# Side-chain changes in a minibinder against a bacterial histidine kinase

The binder covered a largely helical patch of a bacterial histidine kinase, where exposed aliphatic and aromatic side chains lay among charged ones, with a strand and loops at the edges.

Target sequence: MENKTILIAVNDVFFYTKLRDALKPQGYTLEKARTHGEVADKAGALRPAAVVLNINDEGLDAFKALEALKSDVRSKSIPVLAFANHEEVDNWKRAQQLGVTKIVSRNEFSSRTLQLVQEVVGTGGAPRVPVAPPNATGDGSPSASGGTGAAHSA

Starting binder, 70 residues: SEELIEKIKSMSPEEKEFLRKLAQMSNEELYEYAKELLEDDPEETEEYWKQAVKLKEAYLAMKAEEEAQQ

Nothing was tested at the bench, and all structures and effects on binding are model predictions. Each round made one change to the current lead, the best design up to that point, and was judged against it.

## The binder loop and the middle of the patch

Round 1 made E39D in a binder loop, where Glu39 formed a salt bridge with target Lys24. The change was predicted to stabilize the complex, and the variant became the current lead. Asp39 paired with both Arg20 and Lys24 of the target, suggesting that the shorter side chain placed its carboxylate better between the two positive charges.

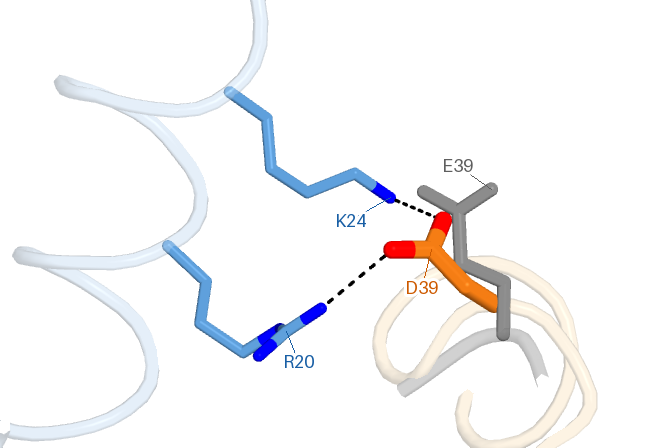
E39D with target Arg20 and Lys24; in the close-ups, the old side chain is gray, the new one orange and the target's residues blue. These views use one predicted model apiece and draw its polar contacts as dashes; the text goes by what most predictions agree on, which may be fewer bonds.

In round 2, Y33F removed the hydroxyl from a helix 3 tyrosine that only grazed target Thr17 and Asp21. The ranking was essentially unchanged, and Tyr33 stayed. Phe33 still brushed Thr17, so the hydroxyl apparently contributed little in this design.

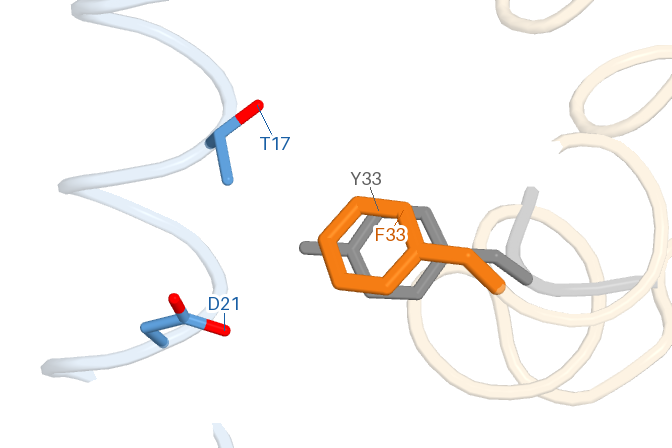
Y33F with target Thr17 and Asp21.

Round 3 tested Y48H in helix 4, where Tyr48 lay against target Val13 and Tyr16 and hydrogen-bonded to Thr17. The modelled interaction got much weaker. His48 made only glancing contact with all three, and a smaller, more polar ring probably covered this hydrophobic surface poorly.

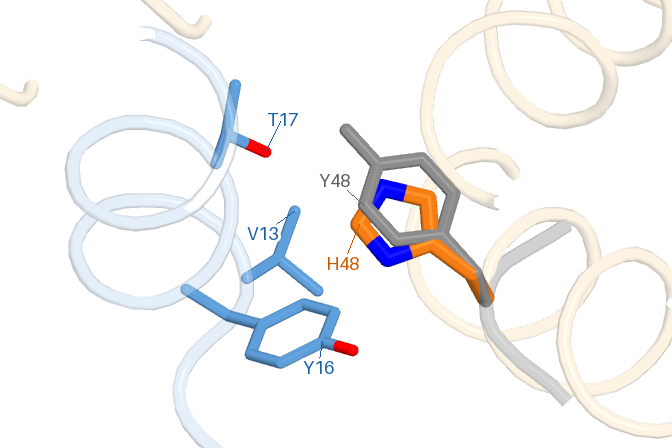
Y48H with target Val13, Tyr16 and Thr17.

## Helices 1 and 2 of the binder

Round 4 introduced E15D in helix 2. Binder Glu15 rested on target Phe14, close to the like charge of target Asp12. The variant ranked far worse. In a shifted pose, Asp15 still touched Phe14 and gained a salt bridge to target Lys18 and a hydrogen bond to Ser110, while binder Glu14 lost all three of those contacts. The new bonds thus only replaced a neighbor's, and the shift may have worsened the overall fit.

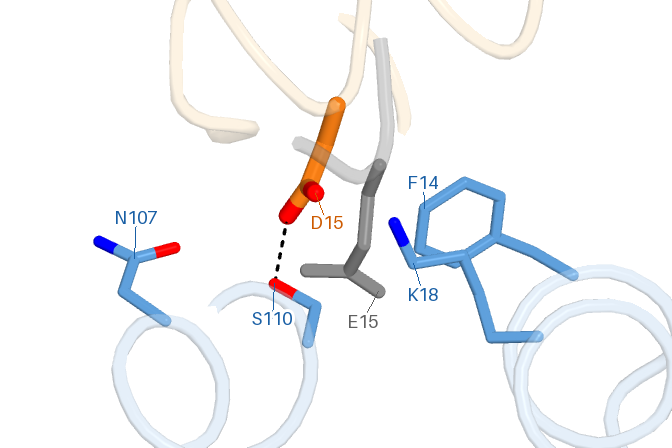
E15D with target Phe14, Lys18, Asn107 and Ser110, the old binder laid onto the new pose.

In round 5, K7E reversed the charge of a helix 1 lysine that paired with target Glu58. This was computed to be unfavorable. The binder took a different pose, in which Glu7 paired with target Arg20. Repulsion from Glu58 may have disfavored the original placement.

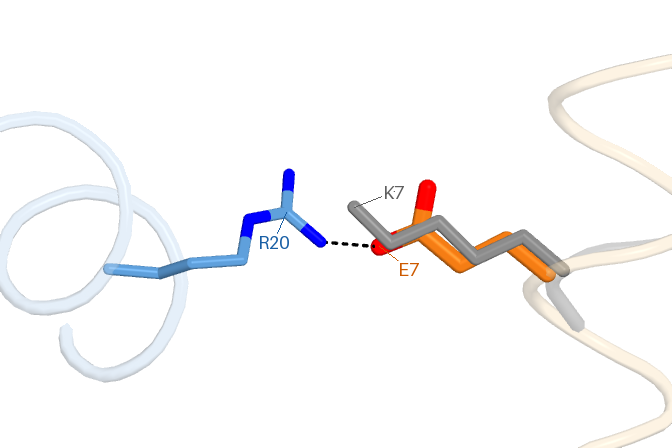
K7E with target Arg20, the old binder laid onto the new pose.

Round 6 made F18Q in helix 2, replacing a ring nestled against target Val13, Phe14 and Thr17. The variant was expected to be a far weaker binder. It could not be placed on the target with confidence, which suggests that the phenylalanine was a hydrophobic anchor for which a polar amide was no substitute.

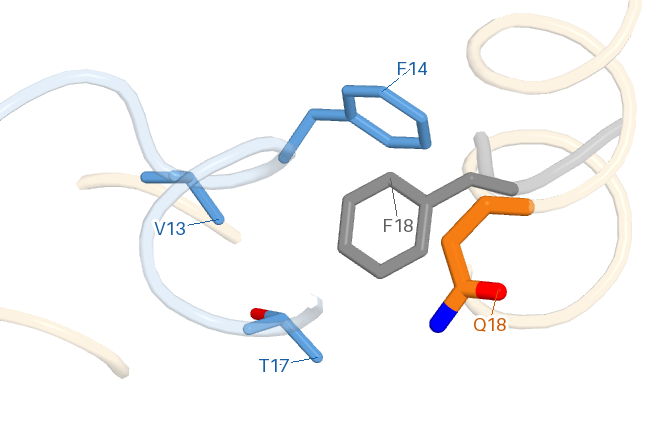
F18Q with target Val13, Phe14 and Thr17, the variant laid onto the earlier design's pose.

With K7N, round 7 returned to the lysine paired with target Glu58. The predicted effect was neutral, and Lys7 was retained. Asn7 had no persistent contact with the target. The salt bridge therefore seemed dispensable, and the penalty for K7E more likely came from adding a negative charge.

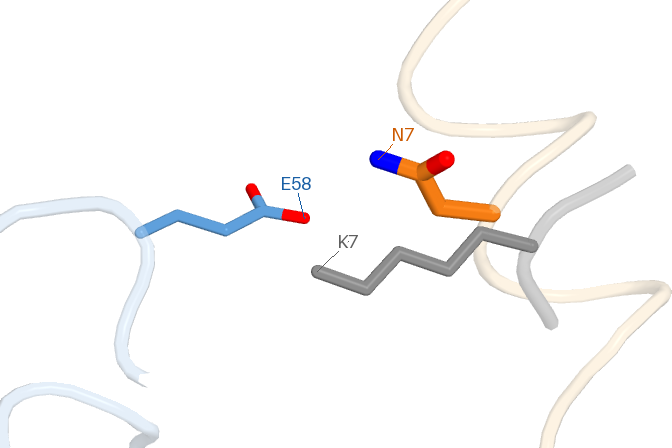
K7N with target Glu58.

Round 8 tried E15M, removing the binder carboxylate that lay by target Phe14 and Asp12. The variant ranked worse. Met15 kept the Phe14 contact and removed the like-charge pairing, so the contacts do not explain the loss.

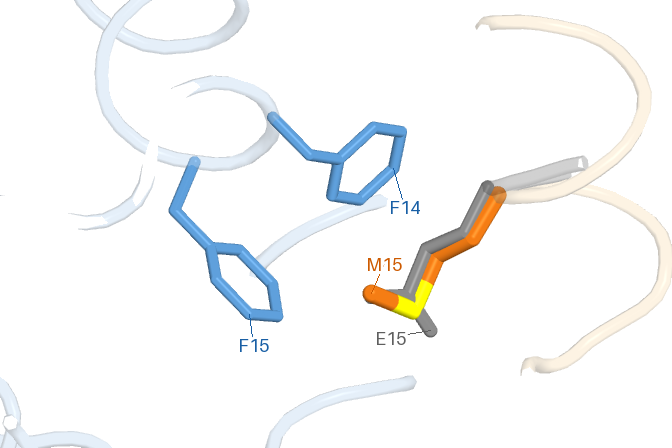
E15M with target Phe14 and Phe15.

## The basic rim

In round 9, E36M altered a helix 3 residue whose link to target Lys24 was a backbone hydrogen bond. The modelled interaction was about as strong as before, and the change was not adopted. Met36 kept the bond, as might be expected of a main-chain contact.

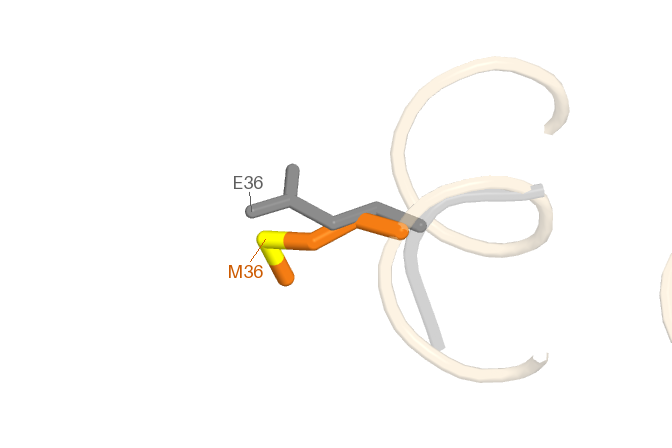
E36M, with no target residue close enough to be drawn.

Round 10 made E44I in helix 4, where Glu44 formed a salt bridge with target Arg34. It was predicted to destabilize the complex. Ile44 leaned on target Lys32, binder Glu43 picked up a bridge to Arg34, and binder Leu55 lost contact with target Val13. A nonpolar side chain probably suited this positively charged edge less well than an acid.

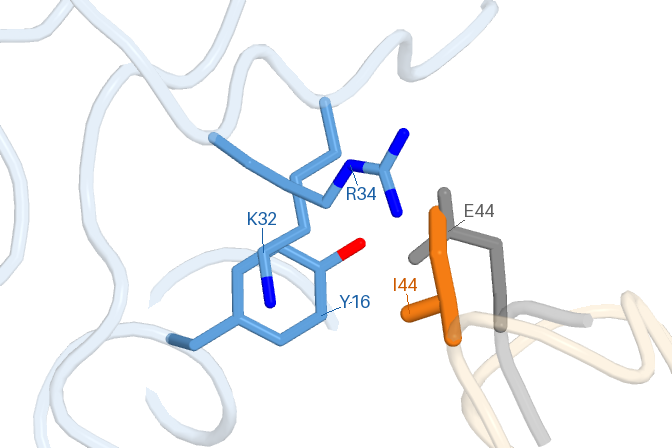
E44I with target Tyr16, Lys32 and Arg34.

Round 11 replaced the same partner of target Arg34 through E44V. The result was computed to be strongly unfavorable. Val44 also touched Lys32, and binder Glu43 again bridged to Arg34, but binder Leu37 lost a backbone hydrogen bond to target Lys24 and Leu38 lost contact with target Arg20. Beyond the missing charge, valine's short reach and low helix propensity may have added to the cost.

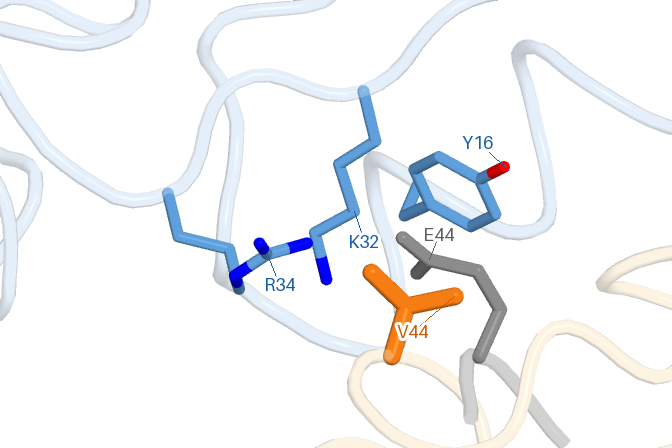
E44V with target Tyr16, Lys32 and Arg34.

In round 12, D39L replaced the loop aspartate that bridged target Arg20 and Lys24. The variant ranked much worse. Leu39 hardly reached either residue. Leucine is close to aspartate in shape but uncharged, which points to the charge as the useful feature here.

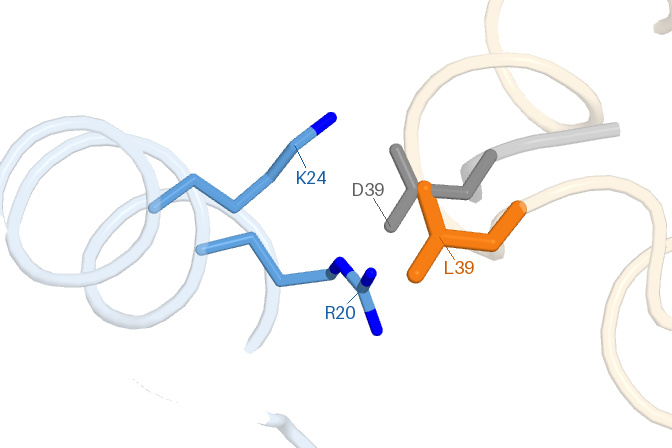
D39L with target Arg20 and Lys24.

Round 13 tested E47Y in helix 4, where Glu47 lay along target Arg34 and formed a salt bridge with it. The ranking scarcely moved, and Glu47 stayed. Tyr47 contacted Arg34 and target Asn11, while binder Glu44 gained a bridge to target Lys32 and some contacts elsewhere disappeared. Gains and losses may have cancelled.

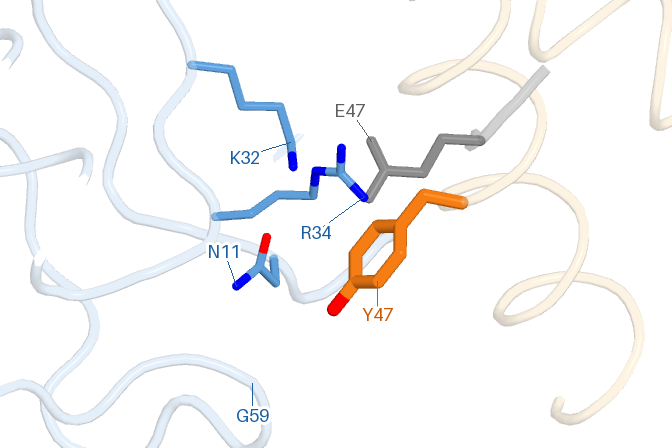
E47Y with target Asn11, Lys32, Arg34 and Gly59.

## Around target Tyr16, Arg20 and Arg34

Round 14 made Y48M at the tyrosine that covered target Val13 and Tyr16 and hydrogen-bonded to Thr17. The variant was expected to be a stronger binder and became the current lead, carrying E39D/Y48M. Met48 kept both packing contacts. Binder Tyr33 now hydrogen-bonded to Thr17, and binder Leu37 reached Tyr16. Taken with Y48H, this suggests that position 48 needed hydrophobic coverage more than a ring or hydroxyl, and that flexible methionine let its neighbors settle closer.

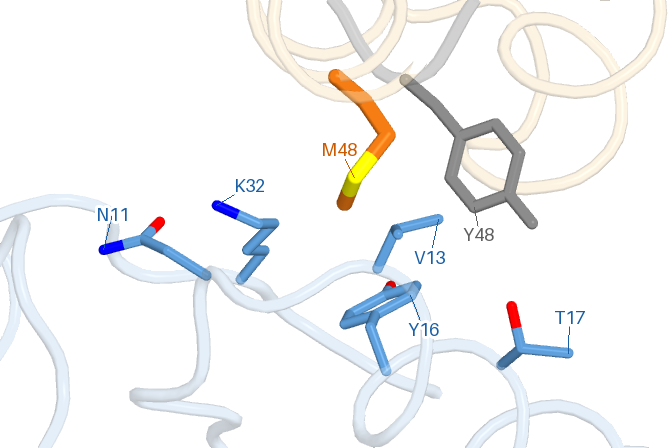
Y48M with target Asn11, Val13, Tyr16, Thr17 and Lys32.

In round 15, L37Q changed a helix 3 leucine that sat against target Tyr16, Thr17 and Arg20 and made a backbone hydrogen bond to Arg20. It was predicted to destabilize the complex greatly. Gln37 kept the Arg20 contacts but lost the other two, and binder Asp39 lost its bridge to Arg20. Leucine probably both covered nonpolar surface and helped position the adjoining loop.

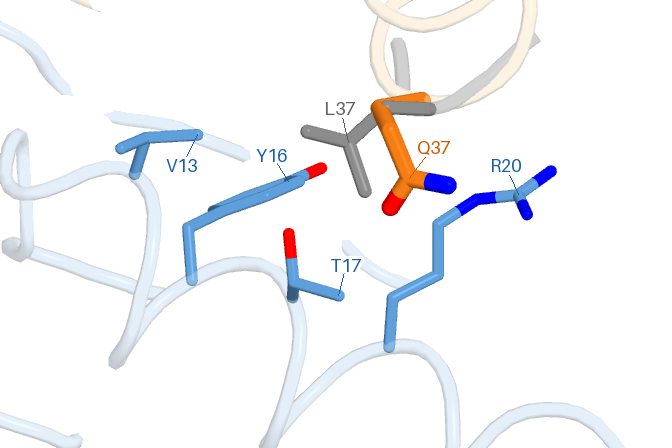
L37Q with target Val13, Tyr16, Thr17 and Arg20.

Round 16 tried E36N at the binder glutamate whose backbone hydrogen bond now went to target Arg20. The variant ranked level with the current lead and was set aside. Asn36 preserved the bond, again implying that the side chain mattered little.

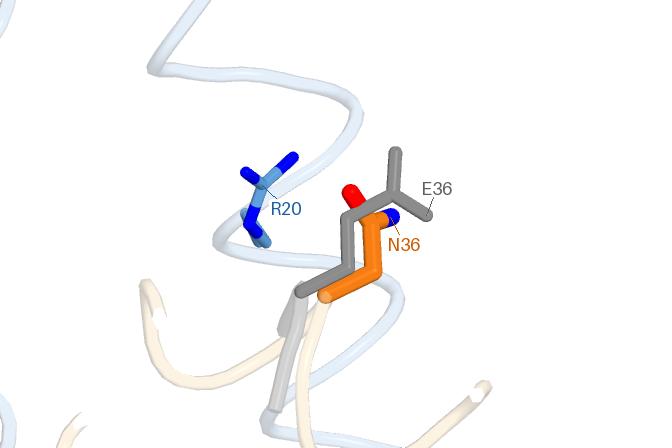
E36N with target Arg20.

Round 17 made E47Q, where binder Glu47 now lay against target Arg34 without a salt bridge. The computed effect was negligible, and the change was not kept. Gln47 packed in the same way, so the charge appeared unnecessary.

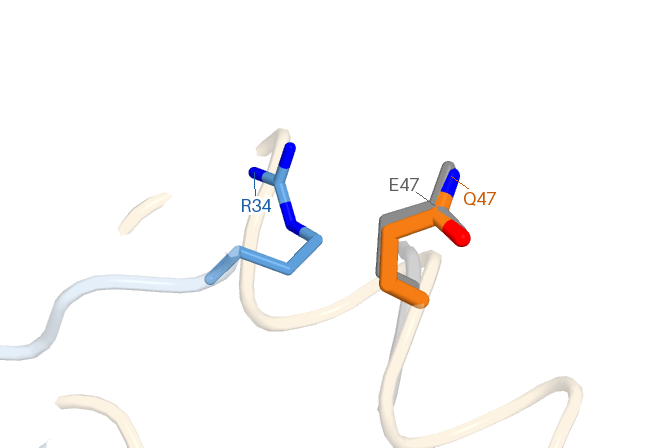
E47Q with target Arg34.

## The interface as a whole

The best design was the round 14 variant, E39D/Y48M. It ranked far better than the starting binder, and its interface was predicted with confidence.

Final binder: SEELIEKIKSMSPEEKEFLRKLAQMSNEELYEYAKELLDDDPEETEEMWKQAVKLKEAYLAMKAEEEAQQ

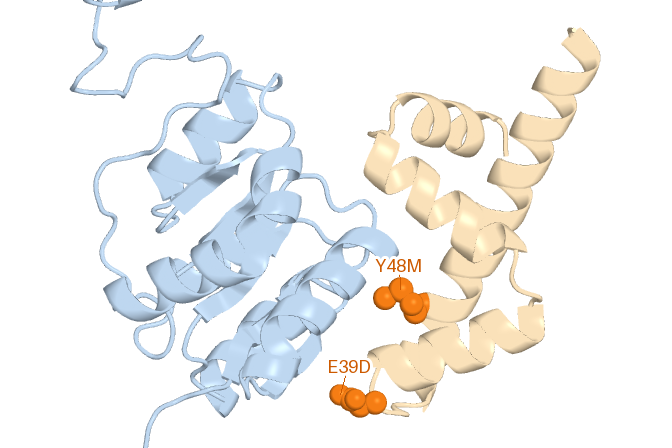
The final complex, with the target in pale blue, the binder in pale orange and side chains that differ from the start as orange spheres.

The predictions favored hydrophobic side chains over the center formed by target Val13, Phe14, Tyr16 and Thr17. Binder Phe18, Leu37 and Met48 carried this region, and the polar replacement tried at each position was heavily penalized.

At the rim, they favored acids facing the target's basic residues: binder Asp39 for Arg20 and Lys24, and Glu44 for Lys32 and Arg34. Length mattered as well as charge, with aspartate preferred at binder position 39 and glutamate at 15. Binder positions 36 and 47 tolerated varied side chains, while 33 accepted phenylalanine and 7 accepted asparagine.

The computed results argued against polar residues in the hydrophobic center, nonpolar ones at binder positions 39 and 44, aspartate or methionine at 15, and an acid at position 7, opposite target Glu58.